Client: The target is a DUF4268 domain-containing protein: MFSKAEAQQMKKEFWTSFAEAYPRKWMLYDTKIKDVTFKFYIDNKKAQVMLEIEPKDDEKRKIYFEKIESLKSILHEEFLPEAIFEKDYYLETGKAVSRIWVELIGISLYNMASWAMIFRFFSINMDAFERFFYEYEDYIKDLEINT

The starting minibinder is: MISEETKELAKRAIQILLEYGYDEDGSIAWDRKAFEKAGKSREETEILFEALFAYLDYLREQQ

The predicted pose of the binder on its target:
């Protein structure tokens, strides 16, 4: 059983190890679109690589989501075959965001033997997601095209 | 070929990302918002990010 302090230390070691194993300038540090963010997620059950869309203006959020969703066939065929699209993803606070993500199950942050598999999952899928975003960035940024 | 000052700045940037780079659902957003949460100015954020990117380049070159 891990204490709160041990769990927090393990998270620090996990992310430090990931950064050292895959020392890349991922686009996740800066998409250059406000409120459109690449994210990693890890807990005791699953890992995720996601693009999250969270502008305060719900109409703007939905327009960005719909532009990316219009590329769904391309995303699935060429980049992330298993990507899940959710226009209205409700956070525990009740806030609505939009998300597009891939998921790995059967691993855990608290099982260090699974870390290499998680790191590879993060690296492969974030690389693919960023290549998709980079290729279609002008289309995604231009809100007027979708009208 | 990386200065100790740059390594120290990159270490600070990593600490900020590890402490402040969590969203409300526990997801990790390693972006400029983490630095804003840590009270860094826009100028300070750019300095820290540049150091982080230089450090990541350095680590990649060691592989």
């Amino acid at each position: 059983m891990f204490s709160k302090a041990e769990a927090q230390q393990m998270k620090k070691e996990f992310w430090t190890s990931f950064a050292e194993a895959y020392p890349r300038k991922w686009m996740l540090y800066d998409t250059k679109i406000k409120d459109v963010t690449f994210k990693f997620y890890i807990d005791n059950k699953k890992a995720q690589v996601m693009l999250e869309i969270e502008p305060k203006d719900d109409e703007k959020r939905k327009i960005y989501f719909e532009k990316i969703e219009s590329l769904k066939s391309i995303l699935h065929e060429e980049f992330l075959p298993e990507a899940i699209f959710e226009k209205d993803y409700y956070l525990e606070t009740g806030k609505a965001v939009s998300r597009i993500w891939v998921e790995l199950i059967g691993i855990s942050l608290y099982n260090m033997a699974s870390w290499a598999m998680i790191f590879r999952f993060f690296s492969i899928n974030m690389d693919a997601f960023e290549r998709f975003f980079y290729e279609y960035e002008d289309y995604i940024k231009d809100l007027e095209i979708n009208t | 070929m990386i200065s100790e000052e740059t390594k120290e700045l990159a270490k600070r940037a990593i600490q900020i990302l590890l402490e402040y780079g969590y969203d409300e659902d526990g997801s990790i957003a390693w972006d400029r918002k983490a630095f804003e949460k840590a009270g860094k100015s826009r100028e300070e954020t750019e300095i820290l990010f540049e150091a982080l990117f230089a450090y990541l380049d350095y680590l990649r070159e060691q592989q």

Consultant: All structures and binding effects here are computed predictions, not laboratory measurements.

Client: The first trial is I28D. The binder's loop residue Ile28 rests against target Trp15 and Phe40, making a backbone hydrogen bond with the latter. Which way, if any, does binding move?

Consultant: Sharply downward, by prediction. The variant has no reliable bound position, probably because a carboxylate is costly to bury against aromatic rings. The starting design remains the parent sequence, on which trials build until a variant beats it.

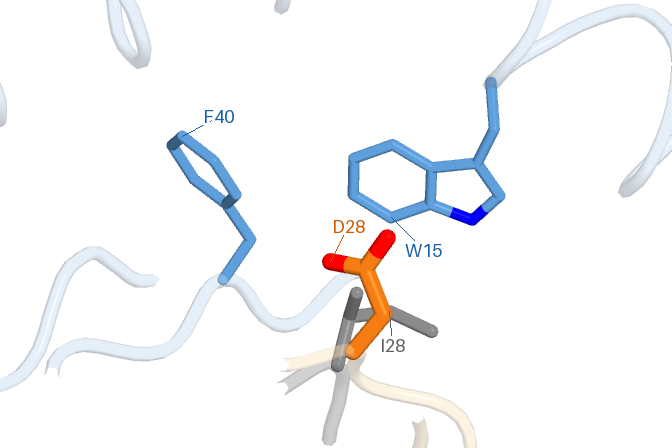
I28D laid onto the parent's pose near target Trp15 and Phe40, with the old side chain gray, the new one orange and target residues blue. Throughout, dashed lines are the polar contacts of just the one model drawn; the discussion ignores those that don't recur across predictions.

Client: Binder Gly26, in the same loop, just grazes target Tyr41. How would you characterise the outcome of G26T?

Consultant: Severely impaired binding is predicted, with no convincing complex. The loop may need glycine's small size or its unusual backbone freedom.

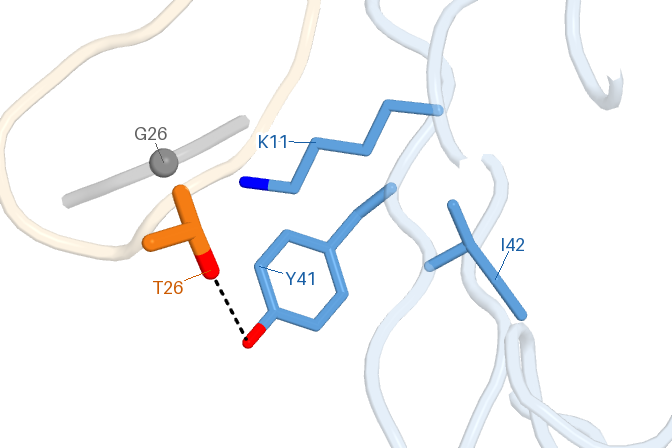
G26T near target Lys11, Tyr41 and Ile42.

Client: D25H+G26L changes that glycine and binder Asp25, which touches target Leu91 and forms a salt bridge with target Arg99. Is binding lost?

Consultant: Yes, predicted binding declines steeply, and the binder's placement becomes uncertain. Losing the salt bridge, the glycine or both could be responsible.

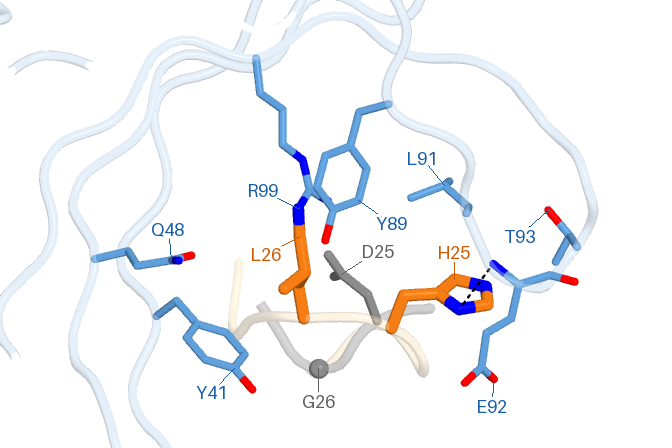
D25H+G26L near target Tyr41, Leu91 and Arg99.

Client: The binder's loop residue Asp31 lies against target Tyr29. Is the D31Y variant going to bind worse?

Consultant: Yes, far worse in the prediction, with no dependable docking. A neighbouring aromatic does not guarantee stacking, and the ring may be too bulky for this loop.

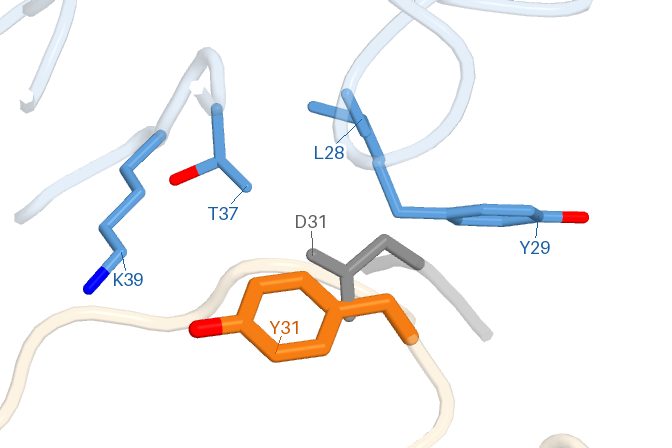
D31Y near target Leu28, Tyr29, Thr37 and Lys39.

Client: In the binder's second helix, Arg32 forms a salt bridge with target Asp30, and Lys33 with target Asp35 and Glu54. Could R32I+K33Y boost affinity?

Consultant: No, it is expected to reduce binding. No clear bound arrangement emerges. Removing positive charges opposite an acidic patch is a plausible cause, though the substitutions cannot be judged separately.

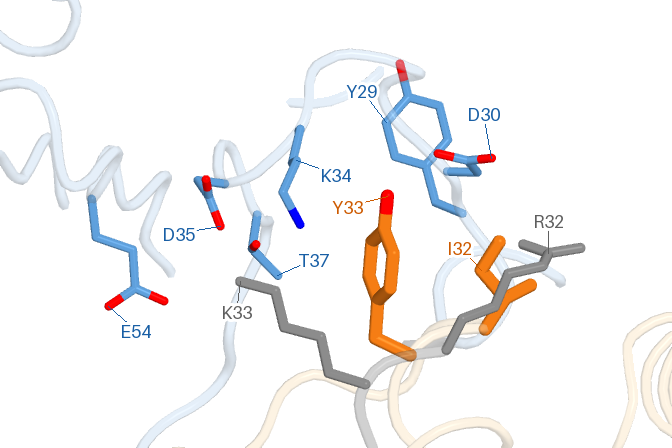
R32I+K33Y near target Asp30, Asp35 and Glu54.

Client: Binder Leu59, in the third helix, touches target Glu20 and Pro23. The binder's terminal Gln63 meets that proline too and hydrogen-bonds to the backbone of target Ala21. Where does L59Y+Q63Y move binding?

Consultant: Far downward, as modelled. The binder cannot be placed with confidence, perhaps because two large rings fit poorly around the proline.

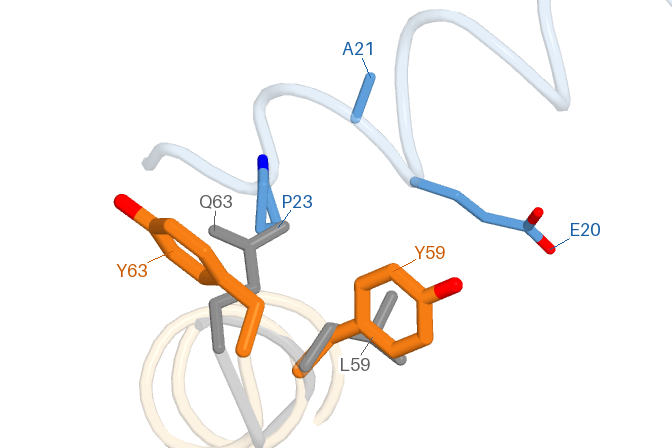
L59Y+Q63Y laid onto the parent's pose near target Glu20, Ala21 and Pro23.

Client: Binder Leu17, in the first helix, brushes target Tyr29, while binder Phe53, in the third, contacts target Lys25 and Tyr29. What is the outcome of L17A+F53Y?

Consultant: Essentially unchanged predicted binding, so the parent sequence stays. Binder Ala17 has no consistent contact, and Tyr53 keeps target Lys25. The lost contacts with target Tyr29 seem to matter little here.

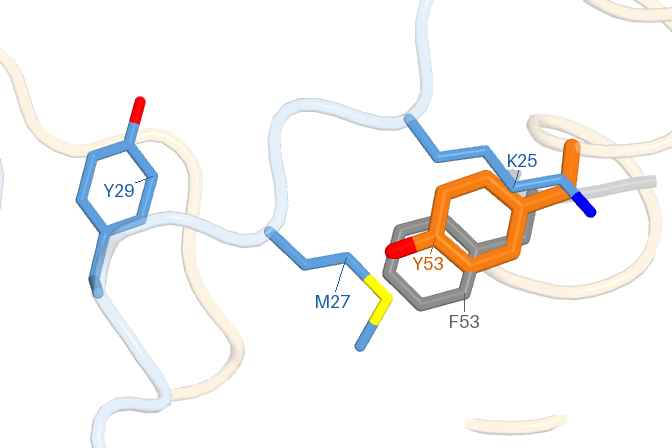
F53Y near target Lys25, Met27 and Tyr29.

Client: Binder Leu18, in the first helix, sits against target Trp15. Is binding lost with L18I?

Consultant: No, a large gain is predicted. Ile18 keeps target Trp15 and adds target Lys12, while binder Tyr55 gains a hydrogen bond to target Glu20. Branching nearer the backbone may seat the helices better. This variant becomes the parent sequence.

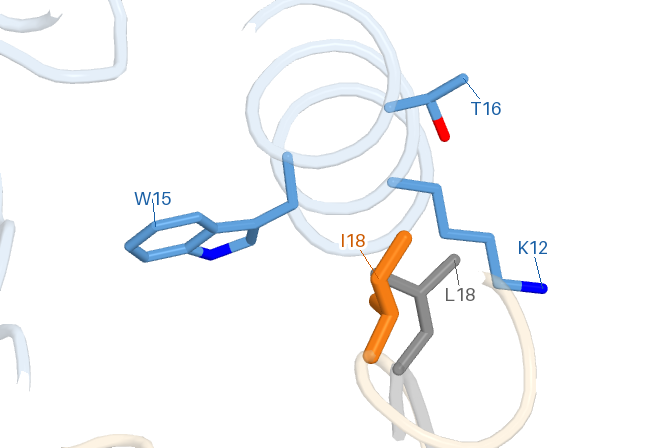
L18I near target Lys12, Trp15 and Thr16.

Client: The binder's loop residue Trp30 now touches target Trp15, Ala19, Leu28 and Tyr29. Will W30F bind worse?

Consultant: No, it is predicted to bind better. Phe30 nestles against target Trp15, Met27 and Phe40, suggesting that the smaller ring fits this hydrophobic patch more snugly. W30F joins the parent sequence.

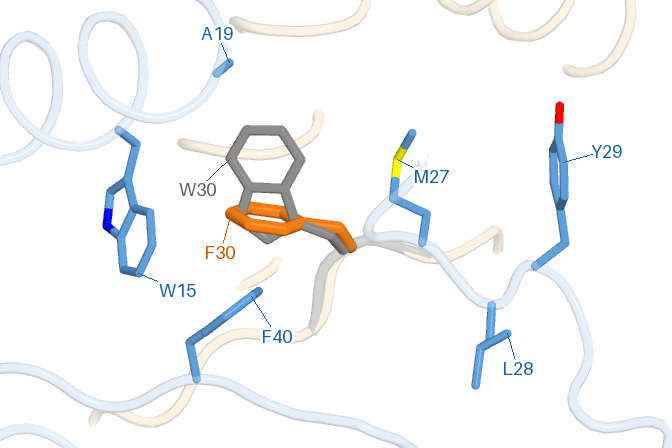
W30F near target Trp15, Ala19, Met27, Leu28, Tyr29 and Phe40.

Client: F30H+R60T replaces that phenylalanine and binder Arg60, a third-helix residue that leans on target Pro23 and hydrogen-bonds to its backbone. Could it strengthen binding?

Consultant: No, computed binding falls greatly. Binder His30 keeps target Trp15 and Phe40 but loses Met27; binder Thr60 keeps the hydrogen bond but loses the packing. A polar ring probably suits the patch poorly, although either substitution could contribute.

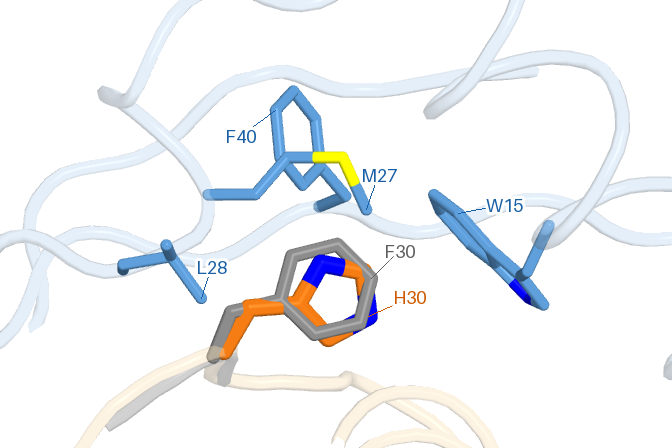
F30H near target Trp15, Met27, Leu28 and Phe40.

Client: What about Q63Y alone, replacing the binder glutamine that reaches target Ala21 and Pro23? In what direction does binding go?

Consultant: Downward, in the prediction. Tyr63 makes no lasting contact, so glutamine's hydrogen bond and packing appear useful.

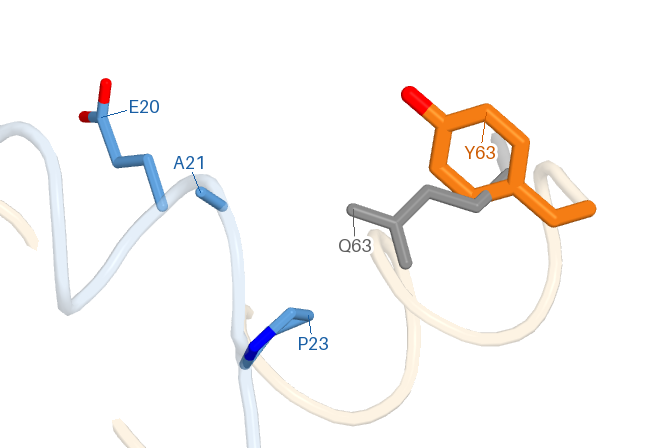
Q63Y near target Glu20, Ala21 and Pro23.

Client: Binder Leu17 now rests on target Met27, and the binder's loop residue Glu24 skims target Thr93. Characterise the outcome of L17V+E24V.

Consultant: Impaired binding is predicted. Binder Val17 loses steady contact, while Val24 still skims the threonine. Shorter reach at 17 might matter, but alanine was tolerated there in an earlier pair, so the loop substitution may also be responsible.

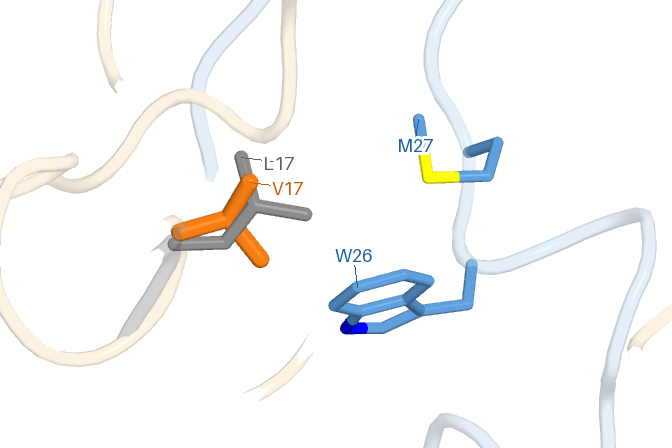
L17V near target Trp26 and Met27.

Client: Binder Phe53 currently contacts target Lys25. Does F53W cost any binding?

Consultant: No, predicted binding is preserved. Trp53 adds target Leu28, and binder Arg32 picks up a salt bridge to target Asp30. The extra contacts bring no clear benefit, and the parent sequence stands.

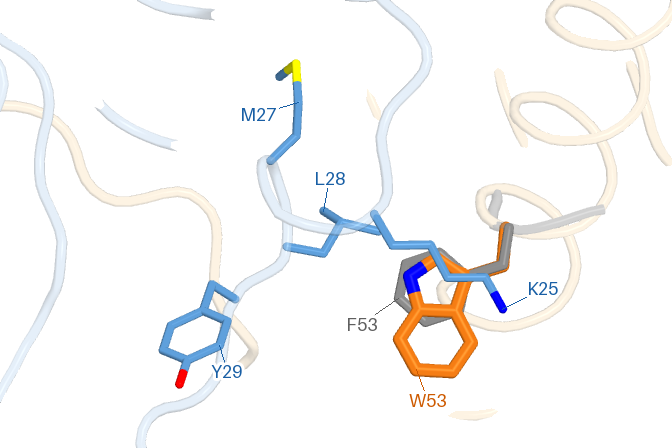
F53W near target Lys25, Met27, Leu28 and Tyr29.

Client: The binder's loop residue Ala29 touches target Lys39. Is A29E going to bind worse?

Consultant: No, about equally, as modelled. Glu29 lies along target Thr37 and Lys39 without forming a salt bridge, which may be why the opposite charge adds nothing. It is not carried forward.

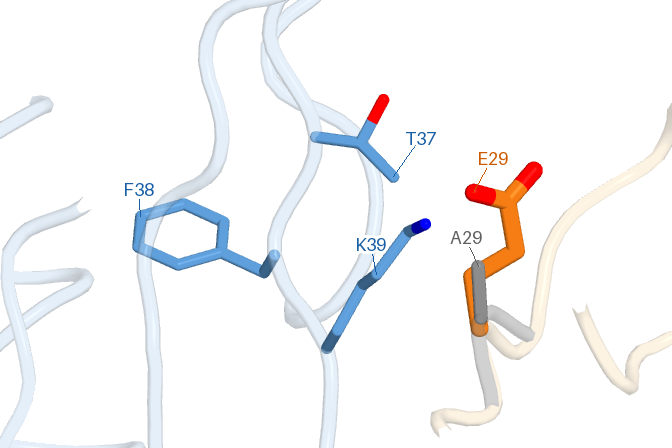
A29E near target Thr37, Phe38 and Lys39.

Client: Binder Asp23, also in the loop, forms a salt bridge with target Lys39 but sits near the target's acidic Glu52 and Glu54. Could D23W raise affinity?

Consultant: No, binding is expected to stay level, leaving the parent sequence unchanged. Trp23 lies against target Lys39 and Glu54, while binder Ser27 and Ala29 lose their contacts with that lysine. New packing and reduced repulsion may offset the lost interactions.

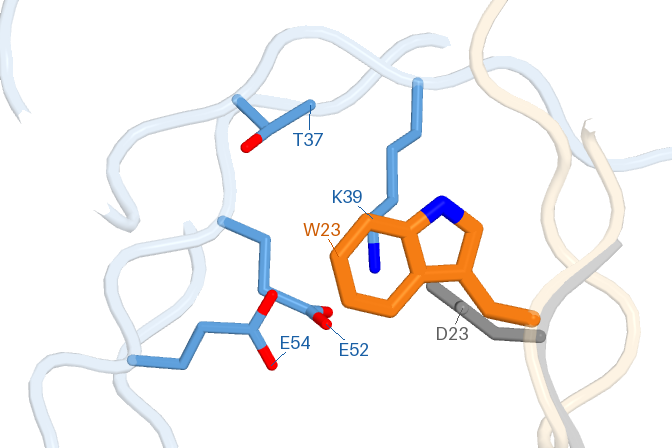
D23W near target Lys39, Glu52 and Glu54.

Client: Binder Ile14, in the first helix, scarcely reaches target Thr16, and binder Phe49, in the third, now has no stable contact. Which way does I14L+F49A move binding?

Consultant: Upward, by prediction. Binder Leu14 settles against target Thr16 and Ala19, and binder Ala49 lightly touches target Leu28. Better reach at 14, less bulk at 49 or both may help. Both substitutions enter the parent sequence.

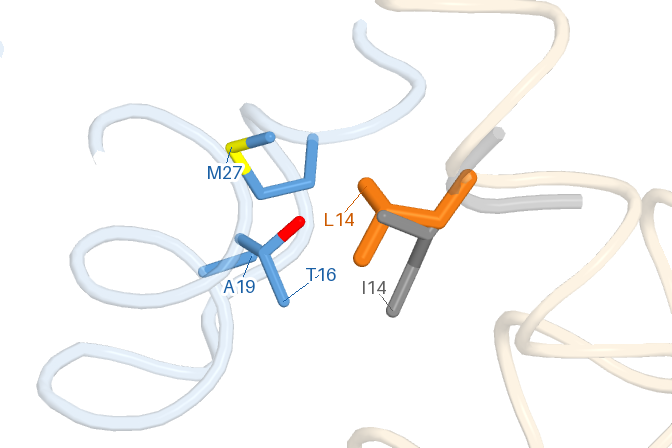
I14L near target Thr16, Ala19 and Met27.

Client: In the binder's third helix, Phe53 now meets target Lys25 and Leu28, and Leu56 meets target Pro23. How does F53E+L56F fare?

Consultant: Predicted binding is about unchanged, so neither is kept. Binder Glu53 retains only target Leu28, while binder Phe56 spans target Ala19, Pro23 and Met27. A gain may balance a loss, or both positions may simply be tolerant.

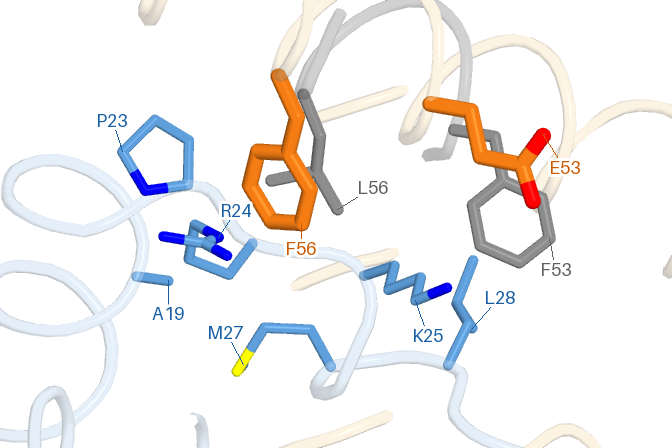
F53E+L56F near target Ala19, Pro23, Lys25, Met27 and Leu28.

Client: Binder Phe30 sits among target Trp15, Met27 and Phe40, with a backbone hydrogen bond to target Tyr29. Is binding lost with F30Y?

Consultant: Yes, modelled binding drops sharply. Tyr30 loses target Phe40, and binder Ser27 loses its hydrogen bond to target Lys39. Several gains fail to compensate: Tyr30 adds a backbone bond to target Leu28, binder Ile18 reaches target Thr16, and binder Asp57 forms a salt bridge with target Lys25. The hydroxyl probably fits badly in this hydrophobic patch and shifts the loop.

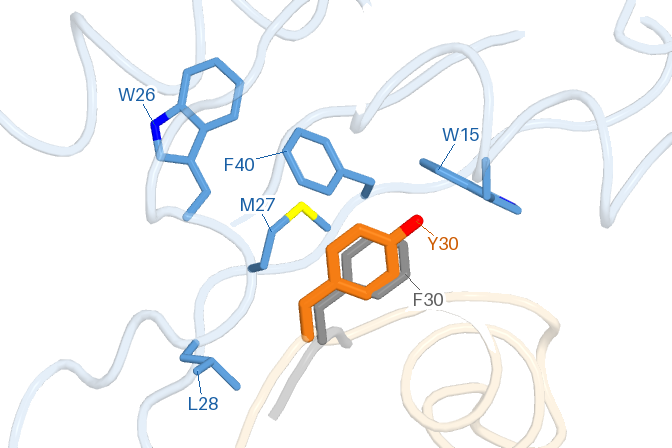
F30Y near target Trp15, Met27, Leu28 and Phe40.

Client: Binder Ala49 grazes target Leu28, and binder Phe53 still contacts target Lys25 and Leu28. Will A49Q+F53E bind worse?

Consultant: No, about equally in the prediction, and the parent sequence stays. Binder Gln49 has no persistent contact and Glu53 only brushes target Lys25, suggesting that neither position supplies essential packing.

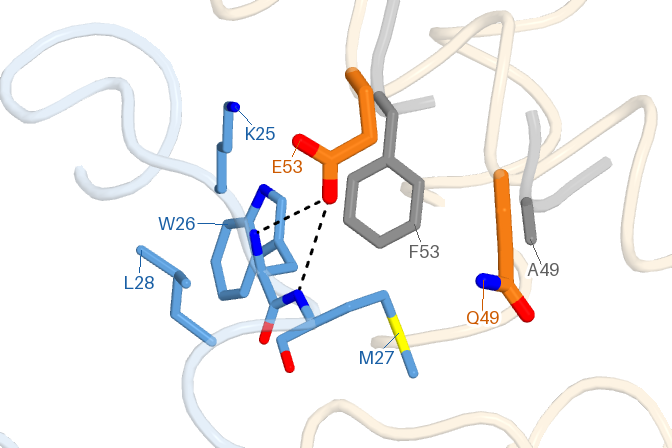
A49Q+F53E near target Lys25, Trp26, Met27 and Leu28.

Client: Which design ranks best overall?

Consultant: The one carrying I14L+L18I+W30F+F49A, predicted to bind far better than the start, with a confidently modelled interface: MISEETKELAKRALQILIEYGYDEDGSIAFDRKAFEKAGKSREETEILAEALFAYLDYLREQQ

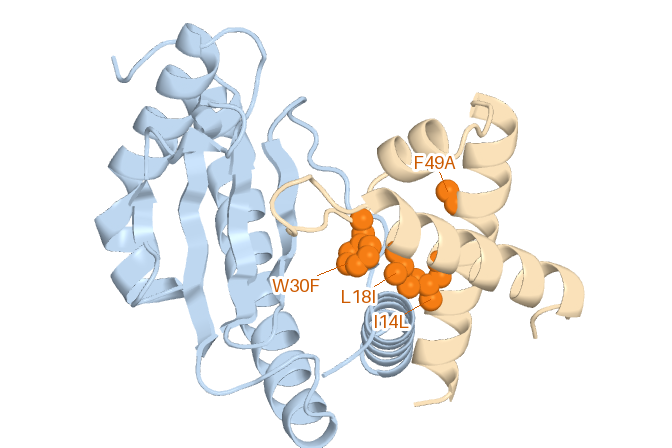
The final complex, with the target pale blue, the binder pale orange and side chains that differ from the start as orange spheres.

Client: What does this target want from a binder?

Consultant: The predictions favor closely fitted hydrophobic side chains around target Trp15, Met27 and Phe40. The binder's loop supplies Ile28 and Phe30, both also anchored by backbone hydrogen bonds. Phenylalanine at 30 is preferred to tryptophan and strongly preferred to tyrosine. On the binder's first helix, shape matters: isoleucine beats leucine at 18, and Leu14 is favored together with Ala49.

Around that core, the predictions support keeping binder Gly26, an acidic Asp25 opposite target Arg99, and the binder's basic Arg32 and Lys33 pair. Near target Pro23, they support binder Leu59, Arg60 and Gln63. Of these supporting residues, only Gly26 and Gln63 are tested alone. Binder positions 23, 29 and 53 tolerate quite different side chains.

The things to avoid, by prediction, are a negative charge at binder position 28, a polar ring at 30, a larger residue at 26, and tyrosine at 31 or 63.